# Mutations in a minibinder against a coral DUF985 protein

The target was a DUF985 domain-containing protein from Scleractinia.

Target sequence: MADELIKTLNLVPLPLGGFYVESMHAKTTVKPLDSSGREVRDAYSVIYLLLRGSDINAWHKMKSEETYFHHKGSHMILHMITGDGTYETKIIGDPMVDGNARFHCHVPKNVWFALELQDKSSYCVFSEAAGPGFAYEDCEVGEKEKMLGMFPQHKELIEKFCLK

Starting binder sequence: DDDLRNIFTMRVRGDVAYVSVQRVKADVEAFDPSDNDAYWLTLKRDDDGDWRVVKAKTFRGKKVDAEILDLDDDTLTLRIDDEEREFERIDR

Predicted structure:
Amino acid sequence: MADELIKTLNLVPLPLGGFYVESMHAKTTVKPLDSSGREVRDAYSVIYLLLRGSDINAWHKMKSEETYFHHKGSHMILHMITGDGTYETKIIGDPMVDGNARFHCHVPKNVWFALELQDKSSYCVFSEAAGPGFAYEDCEVGEKEKMLGMFPQHKELIEKFCLK
Amino acid sequence: DDDLRNIFTMRVRGDVAYVSVQRVKADVEAFDPSDNDAYWLTLKRDDDGDWRVVKAKTFRGKKVDAEILDLDDDTLTLRIDDEEREFERIDR
């Protein structure tokens, strides 16, 4: 199923882990009032994503807000560390299967996050919407030594989900 | 190796463009990219209408030097540091 979805949706490997393709990027522009206020941004973007088996989506932080939408397969665990070091999780999945799951979950801007499958024998195909639209300058990859310096209390989580 | 693809995407906003390039496995069953397999570029159109790289970084944020050697609708040839590579467009 995962290999068929990768082929059907024309997914490519994502450097942060997993597979992706951008399905849309808005041509409508906005000027966000909650930033330095002068920058013109694309209104939003959406990508398809897929994780399979022990794939992870490694620690990273975005300047845009994001929402992740479950489509099919395993539920996912969304791991988040806020700037003050608070650790949270959400389950992205079907609430009819697990009452703690939600079909979509929000990632606030400037929060470190990582994703994994709940069922490592399976896959998950899902989407992510970013507002404003994804720009790679919005993305900071979680480097292990830097994150250990910021959040030494989360050593095991950092080591598990950072890129090598 | 023979099963690797070099791909790029390009989004234009006026005289600025945002380019991602990456080296991926043609068979997607397993891939473990290094910092040198994916880059983010910002381009600016010069007075002659040609695109020039004004910023280039690895996907992990390390600054690199990059130069466009050729660019058309389907292909991009870059020199990154001292290595030349041709990328095919996937986002049309």
């Amino acid at each position: 199923m995962a290999d068929e979805l990768i082929k059907t949706l024309n997914l490519v490997p994502l450097p942060l882990g997993g597979f992706y393709v951008e399905s849309m990027h808005a041509k409508t522009t906005v000027k966000p009032l909650d930033s330095s206020g002068r920058e013109v941004r694309d209104a939003y973007s959406v990508i398809y994503l897929l994780l399979r088996g022990s794939d992870i989506n490694a620690w990273h932080k975005m300047k845009s807000e994001e929402t992740y939408f479950h489509h099919k397969g395993s539920h996912m665990i969304l791991h988040m560390i806020t700037g003050d070091g608070t650790y949270e999780t959400k389950i992205i999945g079907d609430p009819m299967v697990d009452g703690n799951a939600r079909f979509h979950c929000h990632v606030p801007k400037n929060v470190w996050f990582a994703l994994e499958l709940q069922d490592k024998s399976s896959y998950c195909v899902f989407s992510e919407a970013a507002g404003p639209g994804f720009a790679y300058e919005d993305c900071e990859v979680g480097e292990k030594e830097k994150m250990l310096g910021m959040f030494p209390q989360h050593k095991e989580l950092i080591e598990k989900f950072c890129l090598k | 190796d023979d099963d690797l693809r070099n791909i790029f995407t390009m989004r234009v906003r006026g005289d600025v463009a945002y380019v991602s390039v990456q080296r991926v496995k043609a068979d997607v069953e397993a891939f473990d990219p290094s910092d040198n397999d994916a880059y983010w570029l910002t381009l600016k159109r010069d007075d002659d209408g040609d695109w020039r790289v004004v910023k280039a970084k690895t996907f992990r944020g390390k600054k690199v030097d990059a130069e466009i050697l050729d660019l058309d609708d389907d292909t991009l040839t870059l020199r990154i540091d001292d290595e030349e590579r041709e990328f095919e467009r996937i986002d049309r």

All structures and binding outcomes here were predicted by computation, and none was measured in an assay.

## Mutant 1: arginine 13 to tyrosine, tryptophan 40 to tyrosine

The starting binder served as the template, the best design so far. Its first-strand Arg13 formed a salt bridge with target Asp42, and its third-strand Trp40 lay against target Tyr136. Predicted affinity decreased. Tyr13 hydrogen-bonded to Asp42 and Tyr40 still reached Tyr136, so the loss may reflect the missing charge, the smaller ring at 40, or both.

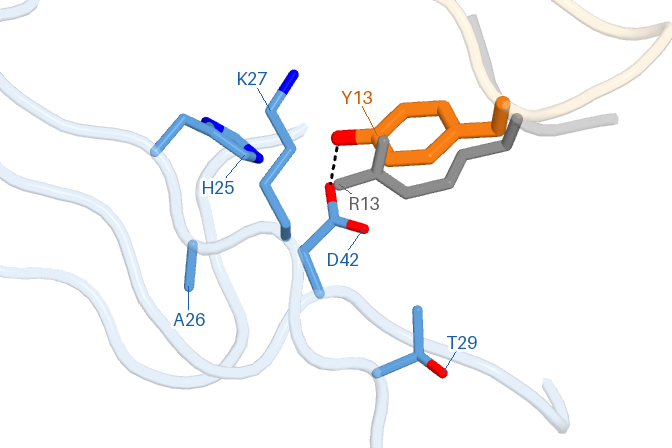
Arginine 13 to tyrosine near target His25, Lys27 and Asp42, with the old side chain in gray, the new one in orange and target residues in blue. Each close-up shows one of several predicted models, with close polar atoms joined by dashes; the description keeps to bonds found in a majority of the models.

## Mutant 2: alanine 30 to lysine, phenylalanine 59 to tyrosine

Both positions lay in binder loops. Ala30 had no lasting partner, while Phe59 rested on target Pro15, Val141 and Leu163. Predicted binding was essentially unchanged, and the template stayed. Lys30 only grazed target Arg52. Tyr59 lost Val141 but kept Pro15 and Leu163, suggesting that a similar ring could cover enough of this nonpolar patch.

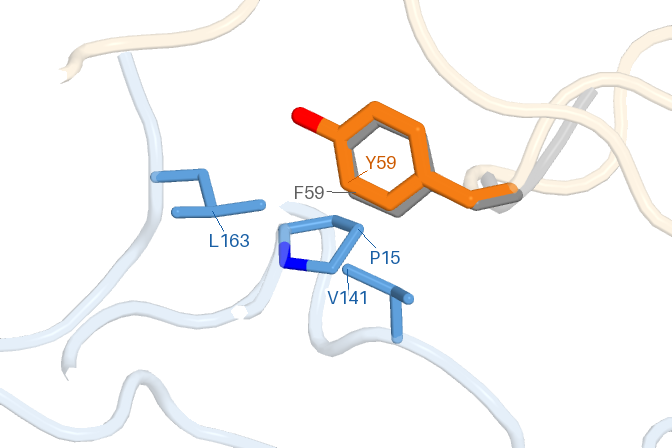
Phenylalanine 59 to tyrosine beside target Pro15, Val141 and Leu163.

## Mutant 3: alanine 30 to tryptophan, phenylalanine 59 to histidine

The same binder residues were replaced, the unengaged Ala30 and Phe59 on its nonpolar patch. Computed binding went down. Trp30 merely brushed target Arg52 and Asp55, and His59 retained only target Pro15. A smaller, more polar ring probably suited the patch less well, even though binder Pro33 picked up contacts with target Leu16 and Leu163.

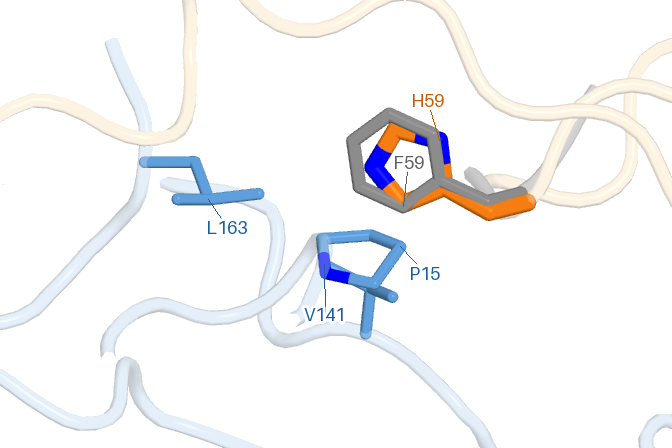
Phenylalanine 59 to histidine with target Pro15, Val141 and Leu163.

## Mutant 4: valine 28 to proline, phenylalanine 59 to isoleucine

Binder loop residue Val28 touched target Ile6 and Phe19, and its backbone hydrogen-bonded to target Arg52. Phe59 spanned target Pro15, Val141 and Leu163. Predicted binding was reduced. Pro28 preserved the valine's contacts, whereas Ile59 reached only Pro15. Position 59 was therefore the likelier cause, a branched chain being greasy but lacking the reach of a flat ring.

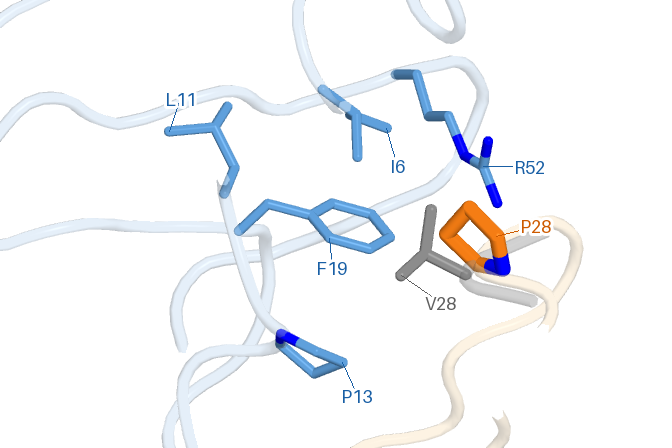
Valine 28 to proline near target Ile6, Phe19 and Arg52.

## Mutant 5: arginine 11 to methionine, valine 28 to threonine

On the binder's first strand, Arg11 lay against target His25, hydrogen-bonded to it and to the Phe134 backbone, and formed a salt bridge with Asp42. Val28 sat by target Ile6, Phe19 and Arg52. The pair lowered predicted affinity. Met11 kept only the packing against His25, while Thr28 lost Ile6 and added a hydrogen bond to Arg52. That gain apparently could not offset the lost polar network and nonpolar contact.

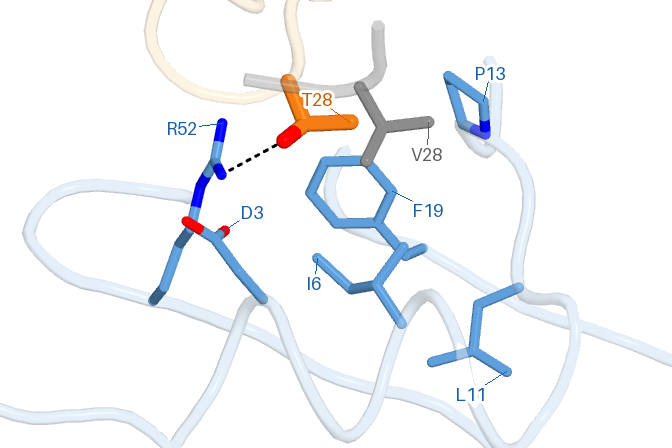
Valine 28 to threonine among target Ile6, Phe19 and Arg52.

## Mutant 6: valine 28 to proline, isoleucine 90 to valine

Binder Val28 contacted target Ile6, Phe19 and Arg52, and Ile90, in the C-terminal loop, leaned on target Val12. Predicted affinity increased, and this mutant became the template.

Pro28 kept Phe19 and the backbone bond to Arg52, though not Ile6, and Val90 still met Val12. Elsewhere, binder Val19 gained a backbone hydrogen bond to target Tyr136, and binder Gln22 touched target Pro15. Proline may have stiffened the loop, but the mutated residues' contacts did not explain the gain, and neither mutation was tested alone.

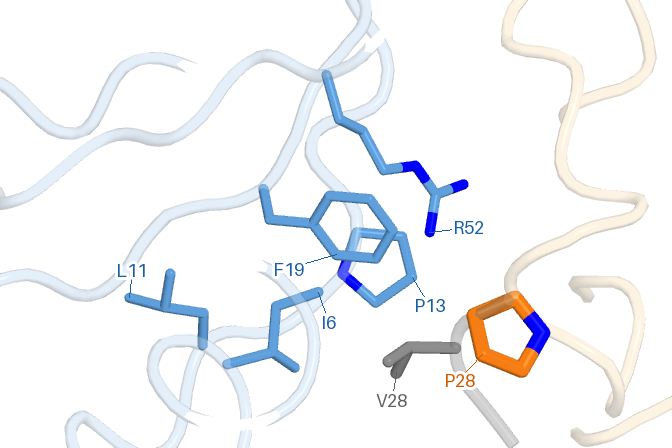
Valine 28 to proline beside target Pro13, Phe19 and Arg52.

## Mutant 7: proline 28 to valine, arginine 60 to lysine

In the new template, Pro28 engaged target Phe19 and Arg52. Loop residue Arg60 formed a salt bridge with target Glu143 and lay along Leu163. Computed binding went down sharply. The restored Val28 kept Phe19 but missed Arg52. Lys60 touched target Glu143, Leu163 and Lys164 and bonded to the Lys164 backbone, yet made no salt bridge. Positive charge alone seemed insufficient at 60, although the reversion at 28 may have contributed.

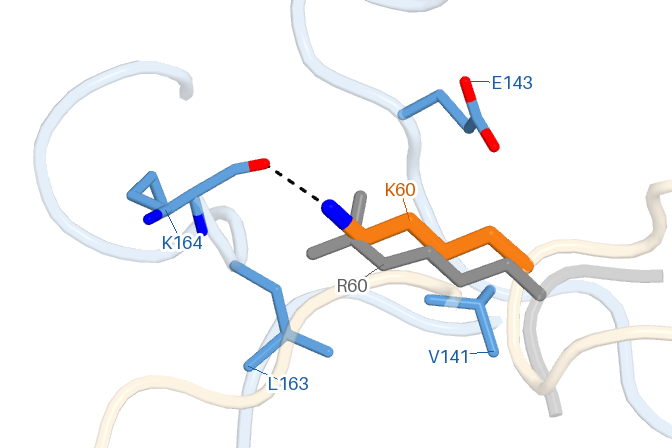
Arginine 60 to lysine near target Glu143, Leu163 and Lys164.

## Mutant 8: arginine 11 to lysine, serine 34 to lysine

Binder Arg11 now paired with target Glu22 and rested against His25, while loop residue Ser34 touched target Lys164. Predicted binding was reduced. Lys11 kept the salt bridge but lost His25, perhaps for want of arginine's flat guanidinium group. Lys34 still touched Lys164, bringing like charges together, which may also have been unfavorable.

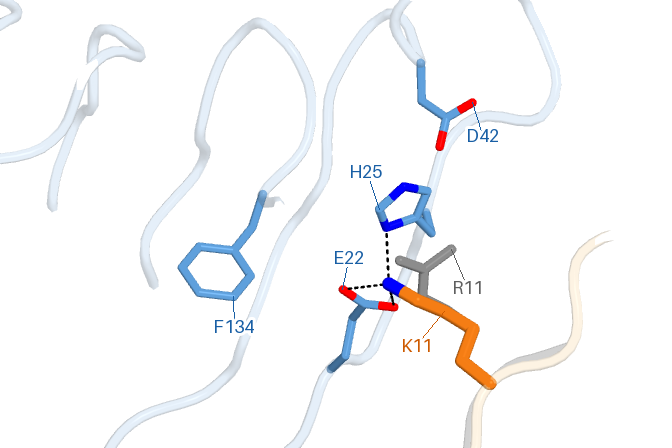
Arginine 11 to lysine beside target Glu22 and His25.

## Mutant 9: valine 19 to isoleucine, phenylalanine 59 to aspartate

Val19, on the binder's second strand, made a backbone hydrogen bond to target Tyr136, and Phe59 covered target Pro15, Val141 and Leu163. A large decrease in predicted affinity followed. Ile19 held no persistent contact, and Asp59 hardly reached the patch. Salt bridges from binder Lys55 to target Glu137 and from binder Arg60 to target Glu143 also vanished. A short, charged side chain was probably a poor match for a nonpolar surface with acidic neighbors.

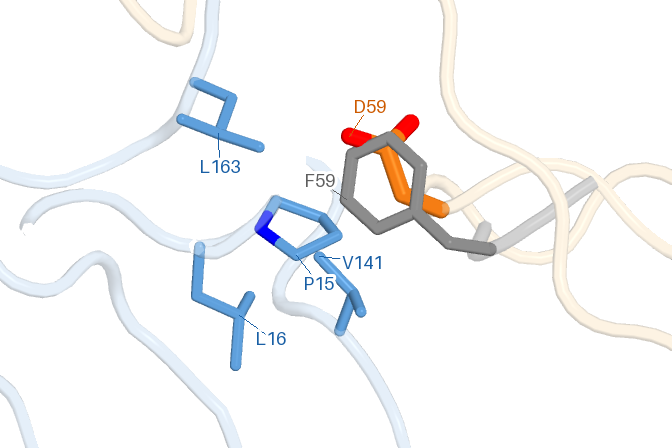
Phenylalanine 59 to aspartate near target Pro15, Val141 and Leu163.

## Mutant 10: serine 20 to leucine, glutamate 29 to lysine

Ser20, on the binder's second strand, only skimmed target Tyr20 and Tyr136. Loop residue Glu29 sat close to the similarly charged target Asp3. Predicted binding was improved, and both mutations were carried into the template.

Leu20 nestled against target Pro15, Tyr20 and Tyr136, while Lys29 made only faint contact with target Asp3 and Arg52. Binder Trp40 gained target Glu137 and binder Phe59 gained Tyr136, though some contacts, including the Val19 backbone bond, were lost. Filling a hydrophobic space and relieving charge repulsion were both plausible contributions.

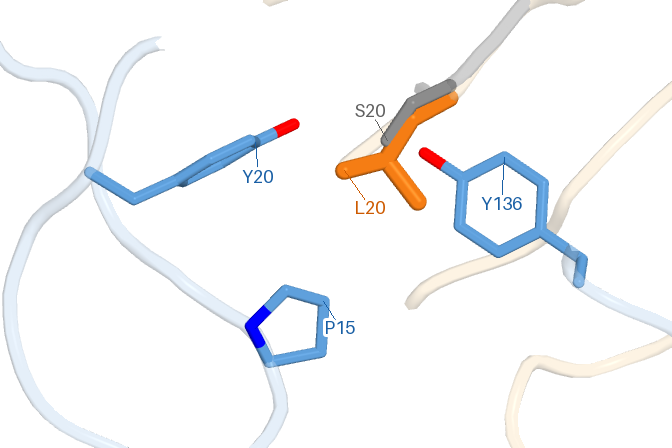
Serine 20 to leucine among target Pro15, Tyr20 and Tyr136.

## Mutant 11: threonine 9 to phenylalanine, lysine 29 to tryptophan

Both binder residues made only light contact, first-strand Thr9 with target Val12 and Tyr20, and Lys29 with target Asp3 and Arg52. Predicted affinity decreased greatly. Phe9 pressed against Val12 and Tyr20, and Trp29 against target Ala2, Asp3 and Arg52, but binder Leu20 lost target Pro15 and Tyr136. The bulky rings may have shifted the binder, trading central packing for less useful contacts.

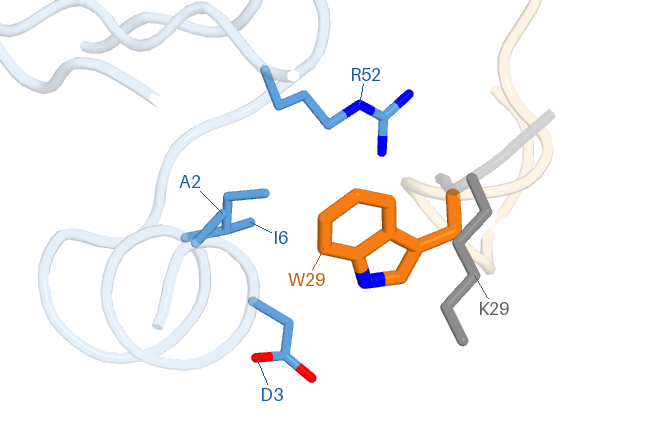
Lysine 29 to tryptophan beside target Ala2, Asp3 and Arg52.

## Mutant 12: phenylalanine 31 to valine, phenylalanine 59 to isoleucine

Binder loop residue Phe31 lay on target Pro13 and Phe19, and Phe59 now spanned target Pro15, Leu16, Tyr136 and Val141. Computed binding went down. Val31 kept the same partners, but Ile59 again held only Pro15. Binder Leu20 also lost Tyr136, and binder Pro33 and Ser34 lost ties to target Leu163 and Lys164. Removing either ring could have loosened the fit.

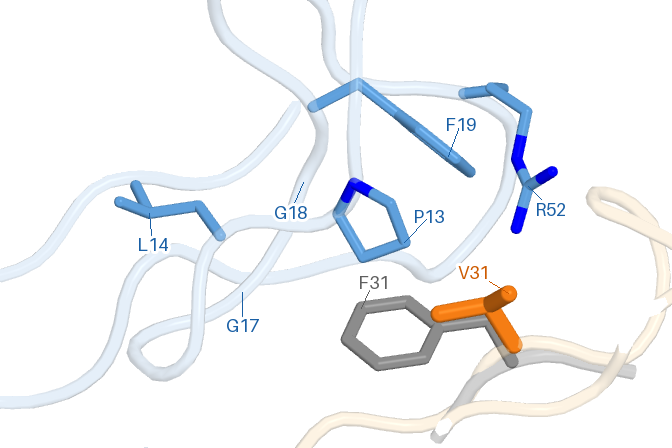
Phenylalanine 31 to valine with target Pro13 and Phe19.

## Mutant 13: valine 24 to alanine, arginine 60 to leucine

The binder's second-strand Val24 touched target Pro13. Arg60 lay along target Val141 and Leu163, formed a salt bridge with Glu143 and bonded to the Lys164 backbone. Predicted binding was strongly reduced. Ala24 still met Pro13, but Leu60 kept only Val141. Leucine could supply neither the charge nor the hydrogen bond, which probably accounted for much of the drop.

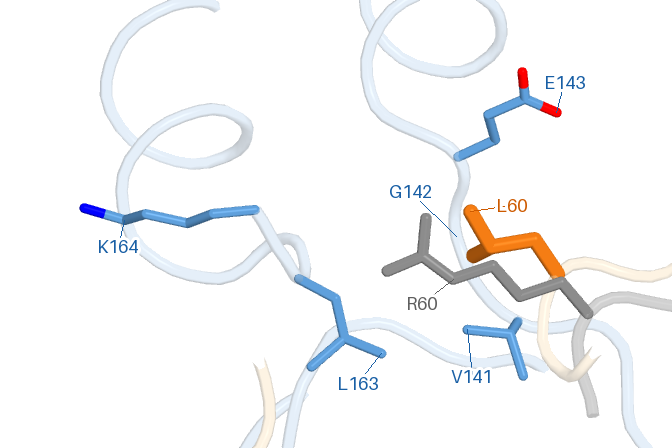
Arginine 60 to leucine near target Val141, Glu143, Leu163 and Lys164.

## Mutant 14: arginine 13 to tyrosine, tryptophan 40 to tyrosine

This pair was tried again in the current template. Here Arg13 paired with target Asp42, touched Lys27 and bonded to its backbone, while Trp40 covered target Tyr136 and Glu137. Predicted affinity decreased, this time by a wide margin. Tyr13 found no stable partner, and Tyr40 reached only Tyr136. With the original residues making more contacts in this template, there may have been more to lose.

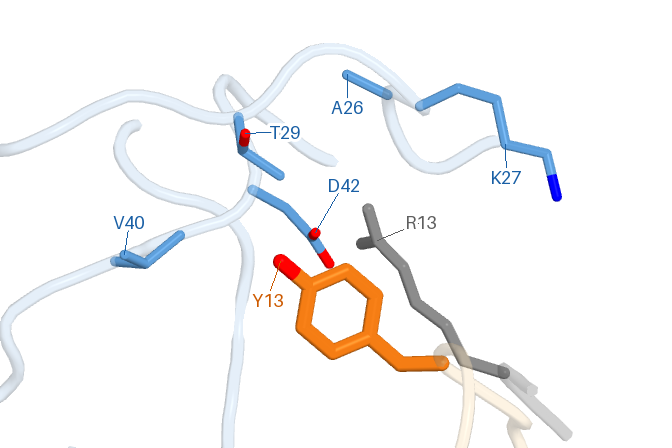
Arginine 13 to tyrosine beside target Lys27 and Asp42.

## Mutant 15: arginine 13 to tyrosine, phenylalanine 31 to valine

Binder Arg13 engaged target Lys27 and Asp42, and Phe31 rested on target Pro13 and Phe19. Computed binding fell steeply. Tyr13 touched only target His25. Val31 kept its partners and added a backbone bond to target Arg52, but binder Pro33 and Ser34 again lost target Leu163 and Lys164. Every Tyr13 mutant lacked the salt bridge from this position to Asp42, a likely shared cause, though Val31 may have added to the cost.

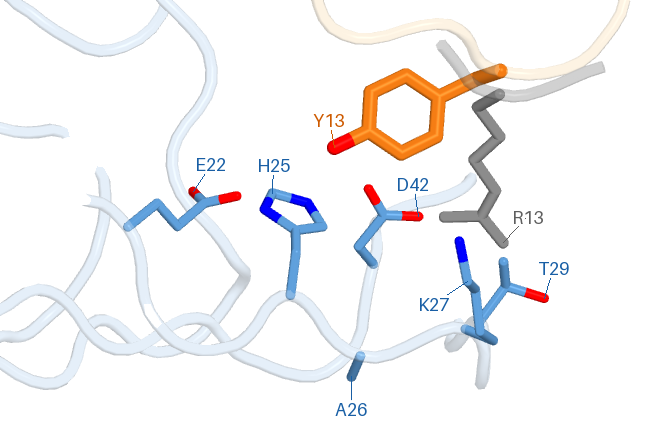
Arginine 13 to tyrosine near target His25, Lys27 and Asp42.

## The final design

Mutant 10 was the best overall, with predicted binding far better than the starting binder's and a confidently modelled interface. It carried serine 20 to leucine, valine 28 to proline, glutamate 29 to lysine and isoleucine 90 to valine.

Final binder sequence: DDDLRNIFTMRVRGDVAYVLVQRVKADPKAFDPSDNDAYWLTLKRDDDGDWRVVKAKTFRGKKVDAEILDLDDDTLTLRIDDEEREFERVDR

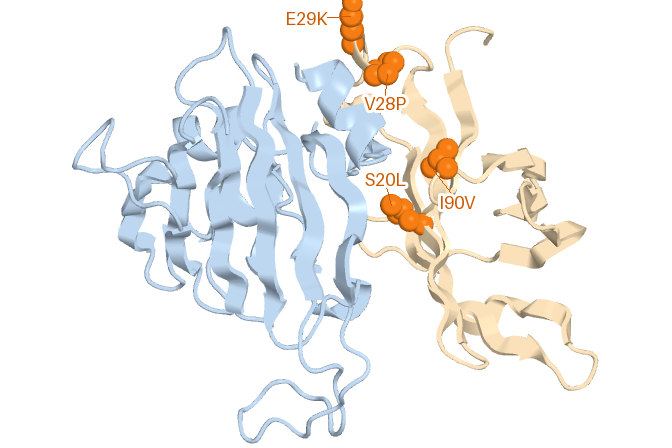
The whole final complex, with the target in pale blue, the binder in pale orange and side chains that differ from the start as orange spheres.

## What the target wants from a binder

Because mutations came in pairs, these preferences are inferences. The predictions favored a hydrophobic center, with binder Leu20 against target Pro15, Tyr20 and Tyr136, and binder Trp40 against target Tyr136 and Glu137. Position 59 was best served by phenylalanine, with tyrosine apparently tolerated, over the patch around target Pro15 and Val141. Binder Val24, Pro28 and Phe31 covered target Pro13 and Phe19, and a small nonpolar residue at 90 sufficed for target Val12.

Around this center, the predictions favored binder arginines at 11 for target Glu22 and His25, at 13 for target Asp42 and Lys27, and at 60 for target Glu143 and the Lys164 backbone. They disfavored replacing those arginines, even with lysine at 11 or 60, and putting histidine, isoleucine or aspartate at 59. They also argued against an acidic residue at 29 near target Asp3, and against adding bulky rings at 9 and 29 together.